# Side-chain swaps in a minibinder against Burkholderia urea amidohydrolase

The target is urea amidohydrolase from Burkholderia.

Target sequence: MQLSQLGGHVAQSGFAERQKHAQALLFGMADINEYVSGGVCYDAAAYVRYLLRSDAMIAPGALLDTIGQHWRTRFNFETGGEWDGRASIPAGTAVGFSRGGMVFHAAIAVGGSRIRAINGGRLGSGWMYAVDLARVLEQDAAGGFTYDRANIRVHLSRL

Starting minibinder sequence: MSKYKRKKLSREEKKALVRNFFKFVDKNVSAALEFFKAQGNTDLSLALADVKADIDNGKLTKKSQKKLAKAAMKLQDKVDALR

Predicted starting complex, target first:
């Protein structure tokens, strides 16, 4: 993950400042591309989750390594449960998408069935255009989802 | 600070971003309310509670919309100060 100079500055700010940028990012008042200059879906989601956590430690060198390297551990999709296709997903929840037991995409929920992401095609190709999962996914009889002719699972990692 | 200093948003650019915020909130005001309340953003949570009350009563008023716009612009101004 590469942070822009703004992204790095905000990431090293106090929680009150980080929190306001996260609020703006979730609700379409800022684009993640202003903060994360090099990265994929996981990096964007991890950056926003970092901004939302009051318990995050800020050490200049370690901050960049911590954000960029640890999305699997930080999201812990294995213990967060799965989306049932009906319940509102709380804003700030990290959302993981798996096929065949492998996570292939990650996003941040913005309330209801809506997410923001990058590099995810129909599951979010650009941050400014929130995706409604209820319109993109077809729920199957087993409670999983059909996406692009494959069975997928939708994993949640709550704040 | 960095070699590149981003230009601050114009008044019109801020209005455009705030309009995107309203478009997004209108689709799920209860989720927005819960989030901003948990985040401690008092101005937005109070404004969203008024908007939710209006929606629940069947009519969105200009008063609640103006209150929400003011709260959203205040958030935008704080974000823009770091840009």
């Amino acid at each position: 993950m590469q942070l822009s100079q703004l992204g790095g500055h905000v990431a090293q700010s106090g929680f009150a400042e980080r929190q306001k940028h996260a609020q703006a990012l979730l609700f379409g008042m800022a684009d993640i591309n202003e903060y994360v200059s090099g990265g994929v879906c996981y990096d964007a989601a991890a950056y926003v989750r970092y901004l939302l956590r009051s318990d995050a430690m800020i050490a200049p060198g370690a901050l960049l390594d911590t954000i960029g390297q640890h999305w699997r551990t930080r999201f812990n999709f294995e213990t967060g449960g799965e989306w049932d296709g009906r319940a509102s997903i709380p804003a700030g929840t990290a959302v993981g998408f798996s096929r065949g037991g492998m996570v292939f995409h990650a996003a941040i929920a913005v309330g209801g069935s809506r997410i923001r992401a990058i590099n995810g095609g129909r599951l979010g190709s650009g941050w400014m255009y929130a995706v409604d999962l209820a319109r993109v996914l077809e729920q199957d009889a087993a409670g999983g989802f059909t996406y692009d002719r494959a069975n997928i699972r939708v994993h949640l990692s709550r704040l | 600070m960095s070699k590149y200093k981003r230009k601050k948003l114009s008044r019109e650019e801020k209005k455009a971003l705030v309009r995107n915020f309203f478009k997004f909130v209108d689709k799920n005001v209860s989720a927005a309310l819960e989030f901003f309340k948990a985040q401690g953003n008092t101005d937005l949570s109070l404004a969203l509670a008024d908007v939710k009350a209006d929606i629940d009563n069947g009519k969105l008023t200009k008063k609640s919309q103006k209150k929400l716009a003011k709260a959203a612009m205040k958030l935008q101004d704080k974000v823009d100060a770091l840009r």

Every structure and binding effect described here is computed rather than measured.

## p.Ala32Phe

Is the p.Ala32Phe candidate predicted to be a stronger binder than the starting design?

Prediction: No, much weaker. Binder Ala32, in helix 2, rests against target Phe27. With phenylalanine there, no reliable complex emerges, which suggests that the space is too tight for a ring. The starting design remains the running best.

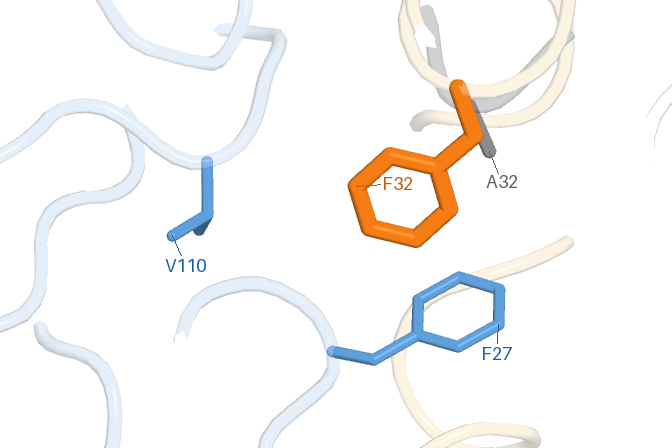
The p.Ala32Phe swap beside target Phe27 and Val110, with the old side chain gray, the new one orange and target residues blue. Here and below, any dashes link polar atoms that lie close in one sampled model; the text goes by what most predictions agree on, which may be fewer bonds.

## p.Asp26Glu + p.Lys27Glu

Is the p.Asp26Glu + p.Lys27Glu candidate expected to bind worse than the running best?

Prediction: No, it is better. In binder helix 1, Lys27 holds a positive charge near target Arg114, whereas Glu27 forms a salt bridge with it. Position 26 makes no lasting contact either way, and binder Phe24 loses touch with target Ala130. Turning repulsion into attraction is a plausible cause, though neither swap is tested alone. Both carry forward.

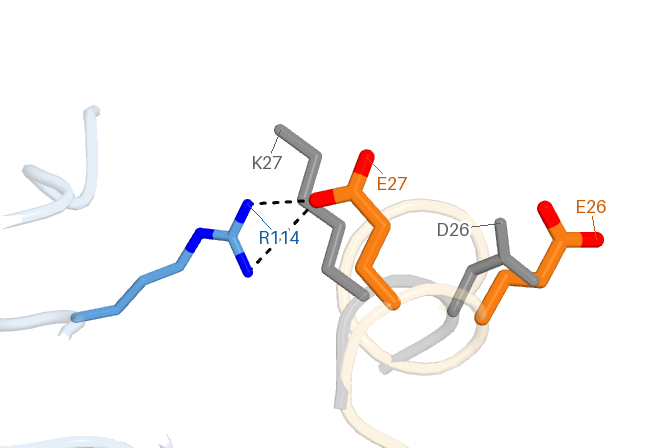
The p.Asp26Glu + p.Lys27Glu swaps with target Arg114.

## p.Phe21Leu + p.Asn41Ile

Is p.Phe21Leu + p.Asn41Ile a predicted gain-of-affinity pair?

Prediction: No, it sharply reduces affinity. Binder Phe21, in helix 1, lies against target Phe27 and Met29, while binder loop residue Asn41 hydrogen-bonds to target Gln23. The candidate cannot be placed with confidence. Losing the aromatic ring, the polar amide or both could be responsible, and the pair is dropped.

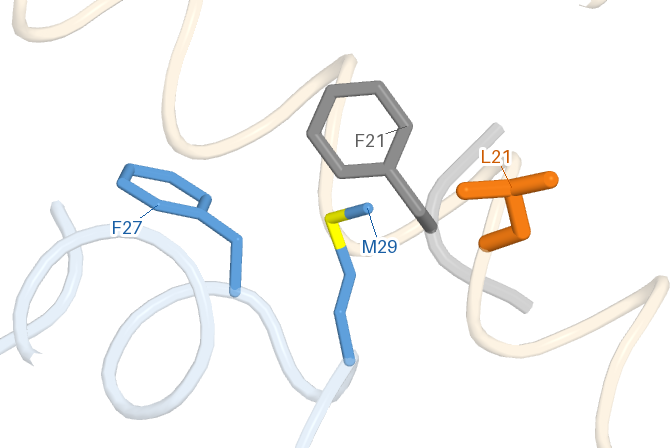
The p.Phe21Leu swap laid onto the earlier pose, with target Phe27 and Met29.

## p.Arg6Thr + p.Arg83Asn

How would p.Arg6Thr + p.Arg83Asn change the modelled interaction with the target?

Prediction: It would weaken it greatly. In the running best, both binder arginines sit in loops, Arg6 leaning on target Leu6 and Arg83 only grazing it. Shorter, neutral residues leave no dependable binding mode. Such light contacts do not explain so large a loss, and neither swap is kept.

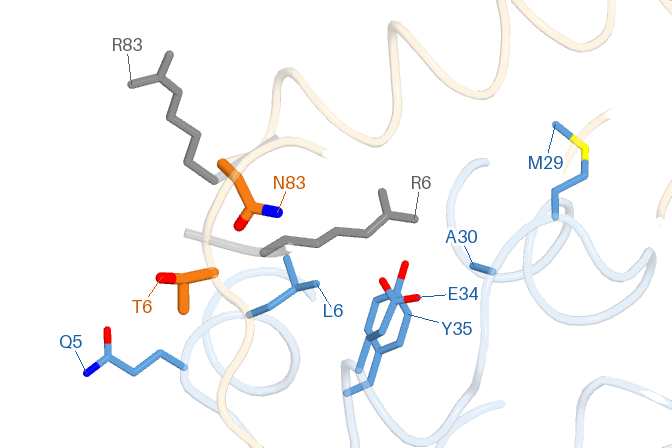
The p.Arg6Thr + p.Arg83Asn swaps near target Leu6, Met29 and Glu34.

## p.Leu82Arg

Is the p.Leu82Arg candidate predicted to bind more strongly than the running best?

Prediction: No, more weakly. Binder Leu82, in helix 4, nestles against target His9, Glu17 and His21. Arginine makes no persistent contact, even with the oppositely charged Glu17. This patch seems to prefer compact nonpolar packing, and leucine stays.

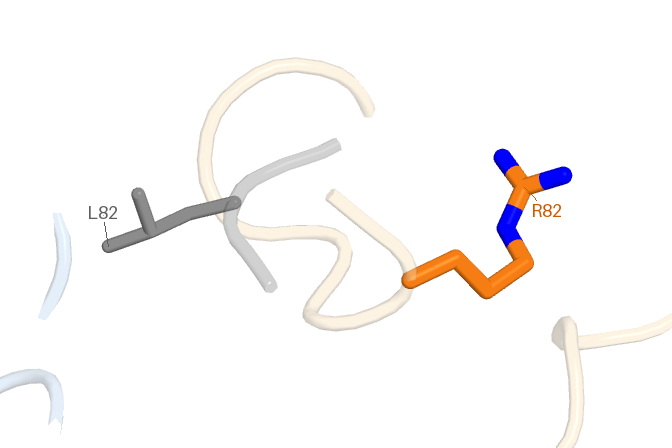
The p.Leu82Arg swap, with the old binder laid onto the new pose and no target residue close enough to draw.

## p.Ala72Leu

Is the p.Ala72Leu candidate expected to be worse at binding than the running best?

Prediction: Yes, far worse. Binder Ala72, in helix 4, just brushes target Met29. Leucine leaves the binder without a convincing placement, perhaps because its branched side chain crowds the target or the binder's own helices. Alanine is retained.

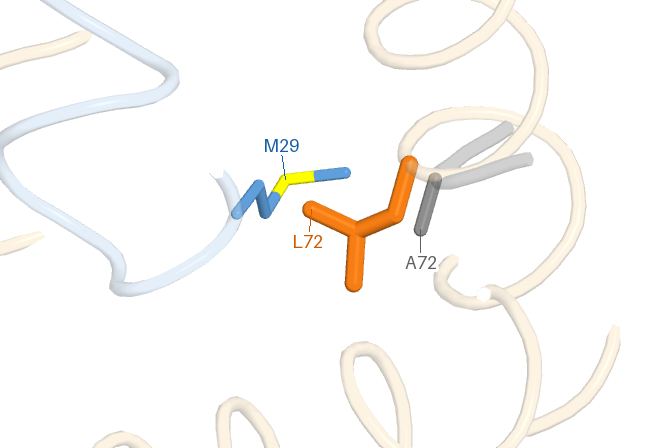
The p.Ala72Leu swap beside target Met29.

## p.Arg6Lys

Is p.Arg6Lys a predicted gain-of-affinity swap?

Prediction: Yes, affinity improves. Binder Arg6 touches target Leu6, while Lys6 keeps the positive charge but has no stable target contact. Elsewhere, binder Arg83 gains a hydrogen bond to the backbone of target Met29, so the benefit may be indirect. Lys6 joins the running best.

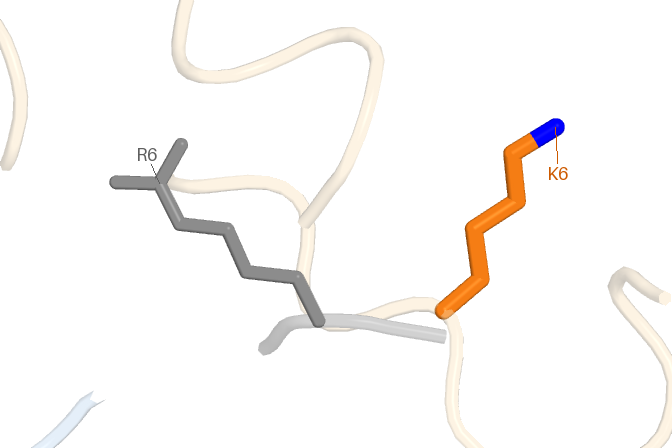
The p.Arg6Lys swap, with the old binder laid onto the new pose and no target residue within drawing range.

## p.Val79Phe

How would p.Val79Phe change the computed interaction with the target?

Prediction: It would weaken it severely. Binder Val79, in helix 4, fits against Lys20 and His21 on a target helix. Phenylalanine yields no trustworthy complex, probably because its ring needs more room than the two helices leave. Valine stays.

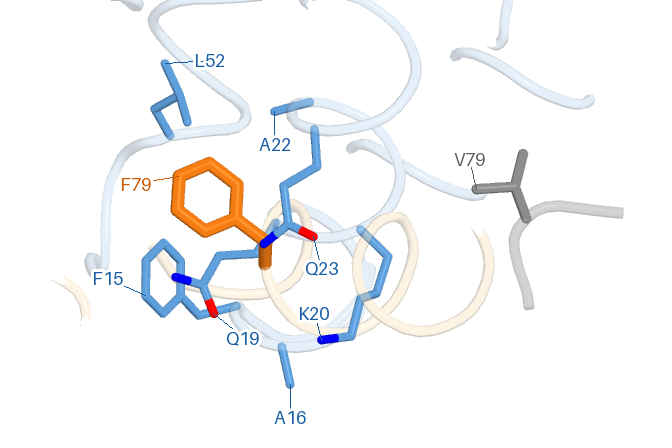
The p.Val79Phe swap laid onto the earlier pose, near target Gln19, Lys20 and Gln23.

## p.Arg83Phe

Is the p.Arg83Phe candidate predicted to be a stronger binder than the running best?

Prediction: No, much weaker. The binder's terminal Arg83 now forms a salt bridge with target Glu34 alongside its hydrogen bond to the Met29 backbone. A phenylalanine side chain can supply neither, which may be why the candidate finds no clear position on the target. It is set aside.

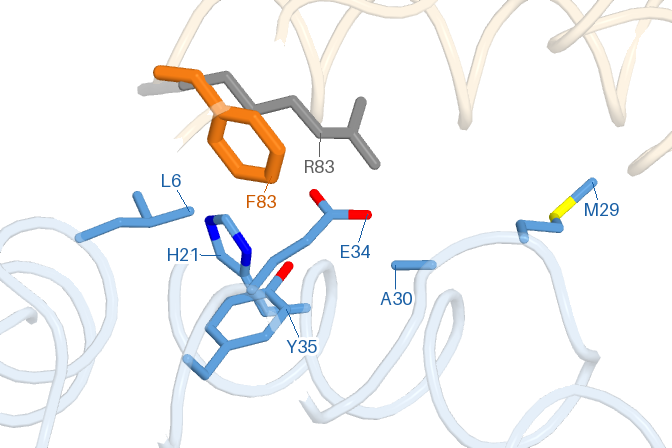
The p.Arg83Phe swap near target Met29, Glu34 and Tyr35.

## p.Leu75Lys

Is the p.Leu75Lys candidate expected to bind the target worse than the running best?

Prediction: Yes, much worse. Binder Leu75, in helix 4, sits against target Lys20, Gln23 and Met29. With lysine, the docking becomes uncertain. Partly burying a positive charge next to target Lys20 is a likely penalty, and leucine is kept.

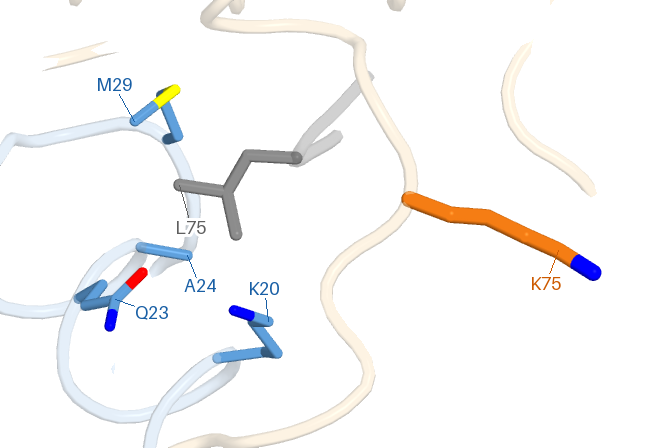
The p.Leu75Lys swap laid onto the earlier pose, with target Lys20, Gln23, Ala24 and Met29.

## p.Phe21Lys + p.Arg83Leu

Does p.Phe21Lys + p.Arg83Leu bring a gain in predicted affinity?

Prediction: No, it reduces affinity greatly. Binder Lys21 puts a charge where a ring covers target Phe27 and Met29, and Leu83 removes the group that bonds to target Glu34 and the Met29 backbone. No credible complex results. Either mismatch might suffice, and both swaps are discarded.

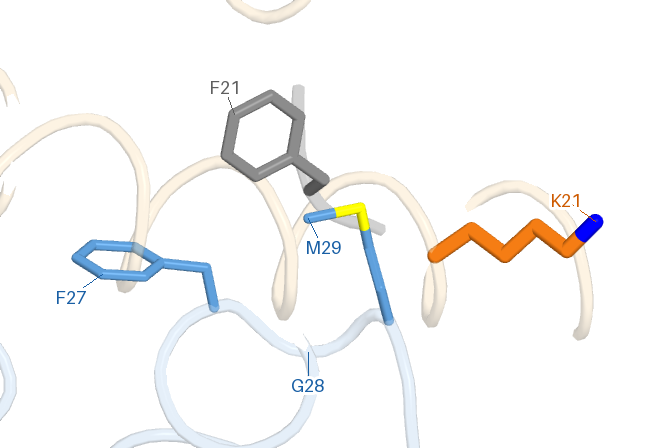
The p.Phe21Lys swap laid onto the earlier pose, with target Phe27, Gly28 and Met29.

## p.Val79Trp

How would p.Val79Trp change the modelled interaction with the target?

Prediction: It would weaken it drastically. Tryptophan replaces the binder's compact valine against target Lys20 and His21, and no well-defined arrangement remains. Together with the phenylalanine result, this points to a size limit at position 79. The running best is unchanged.

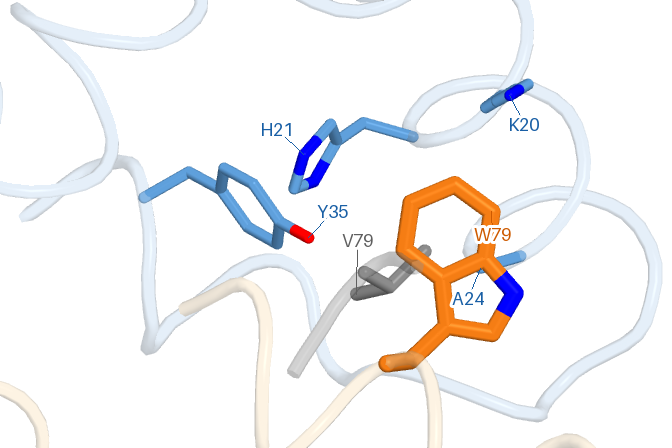
The p.Val79Trp swap with target Lys20, His21, Ala24 and Tyr35.

## p.Arg83His

Is the p.Arg83His candidate predicted to bind more strongly than the running best?

Prediction: No, far more weakly. Binder His83 settles against target Leu6, giving up arginine's salt bridge to Glu34 and hydrogen bond to the Met29 backbone. Binder Gln76 also loses its hydrogen bond to that backbone. Histidine, shorter and mostly neutral, appears to lack the reach and charge needed. Arginine stays.

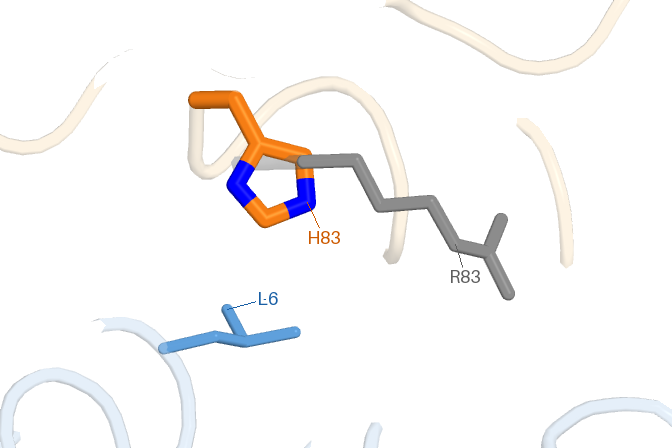
The p.Arg83His swap beside target Leu6, with the old binder laid onto the new pose.

## p.Asn28Ile

Is the p.Asn28Ile candidate expected to be a worse binder than the running best?

Prediction: Yes, far worse. Binder Asn28, in the loop after helix 1, hydrogen-bonds to the backbone of target Val110. Isoleucine's side chain cannot do so and may also suit the turn poorly. The candidate has no reliable placement and is dropped.

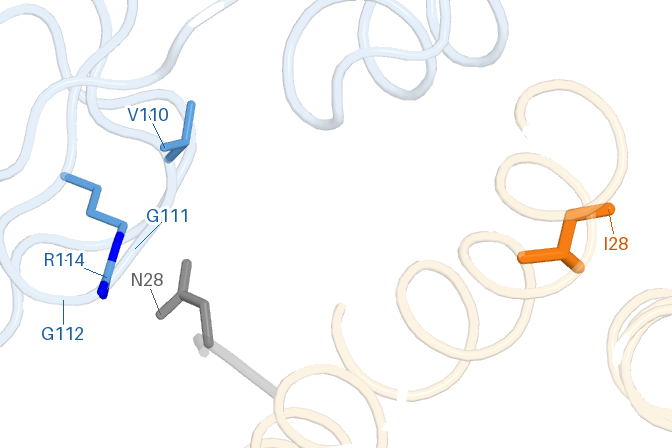
The p.Asn28Ile swap laid onto the earlier pose, with target Val110, Gly111, Gly112 and Arg114.

## p.Phe24Thr

Is p.Phe24Thr a predicted gain-of-affinity swap?

Prediction: Yes, affinity improves. In the running best, binder Phe24 in helix 1 contacts target Phe27, Val110, Arg114 and Ala130. Threonine still meets Phe27 and Val110, and adds a backbone hydrogen bond with Arg114 and a hydrogen bond to Arg116.

Nearby, binder Asn20 now touches target Gly28 and hydrogen-bonds to the Met128 backbone, and binder Val25 reaches target Phe27. Binder Glu27, however, loses its salt bridge to target Arg114. The smaller, polar residue may let helix 1 settle closer, outweighing that loss. Thr24 carries forward.

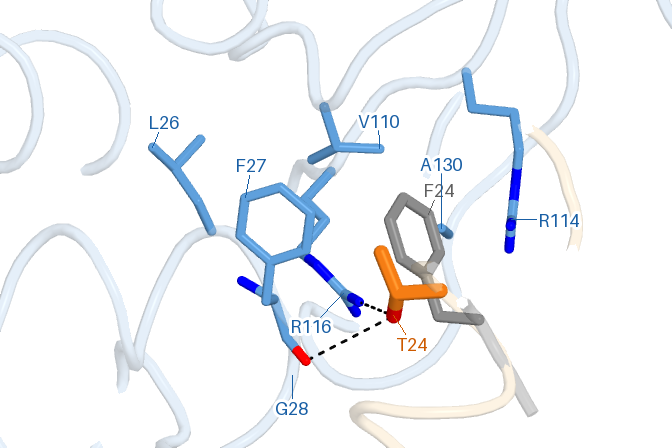
The p.Phe24Thr swap among target Phe27, Val110, Arg114 and Arg116.

## p.Phe21Tyr

How would p.Phe21Tyr change the computed interaction with the target?

Prediction: It would weaken it greatly. Tyrosine adds only a hydroxyl to the binder ring lying against target Phe27 and Met29, yet the complex is no longer modelled with confidence. The site may have neither room nor a hydrogen-bond partner for that group. Phenylalanine remains.

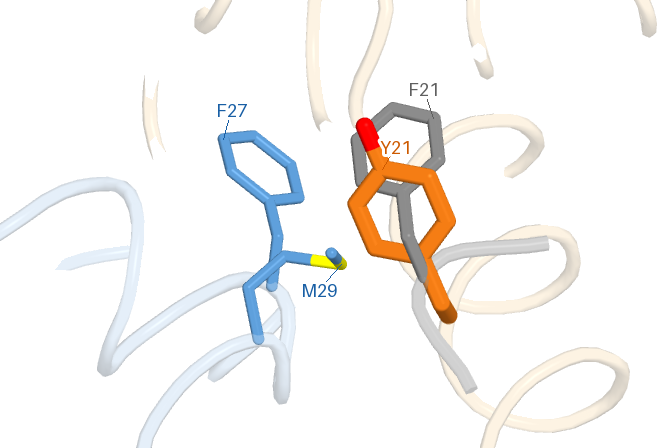
The p.Phe21Tyr swap beside target Phe27 and Met29.

## p.Asn28His + p.Phe36Val

Is the p.Asn28His + p.Phe36Val candidate predicted to be a stronger binder than the running best?

Prediction: No, much weaker. Binder Asn28 now only skims target Ser88, Gly111 and Gly112, while binder Phe36, in helix 2, presses on target Gln23 and Phe27. The candidate has no convincing bound arrangement. Valine may leave a cavity, or histidine may disturb the loop, but the effects cannot be separated. Neither is kept.

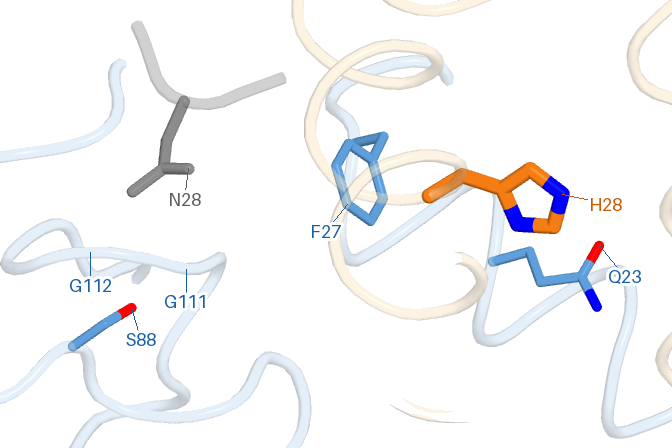
The p.Asn28His swap laid onto the earlier pose, with target Gln23, Phe27, Ser88, Gly111 and Gly112.

## What this target wants from a binder

The best design overall carries p.Arg6Lys + p.Phe24Thr + p.Asp26Glu + p.Lys27Glu. It is predicted to bind far better than the start, with a confidently modelled interface.

Final sequence: MSKYKKKKLSREEKKALVRNFFKTVEENVSAALEFFKAQGNTDLSLALADVKADIDNGKLTKKSQKKLAKAAMKLQDKVDALR

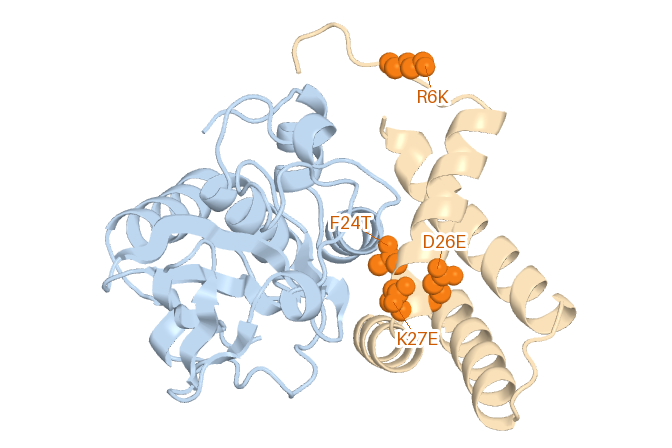
The whole final complex, with the target pale blue, the binder pale orange and side chains that differ from the start as orange spheres.

The predictions favor a nonpolar cradle around target Phe27 and Met29, built from binder Leu17, Phe21, Val25, Ala32, Phe35 and Phe36. Single swaps support phenylalanine at 21 and a small residue at 32, while the case for the others rests mainly on their contacts. Along binder helix 4, aliphatic Leu75, Val79 and Leu82 suit the target helix bearing Lys20 and His21.

Around this core, the predictions favor matched polar groups. These include a small hydroxyl-bearing residue at binder position 24 near target Arg116, arginine at 83 facing target Glu34, and probably glutamate over lysine at 27 beside target Arg114. Binder Asn20, Gln39 and Asn41 add hydrogen bonds. Asparagine is preferred at binder position 28, and lysine at 6 seems to help indirectly.

The changes to avoid in the binder, by these predictions, are added bulk at 32, 72 or 79, positive charge at 75 or 82, a ring hydroxyl at 21, isoleucine at 28, and uncharged replacements for Arg83.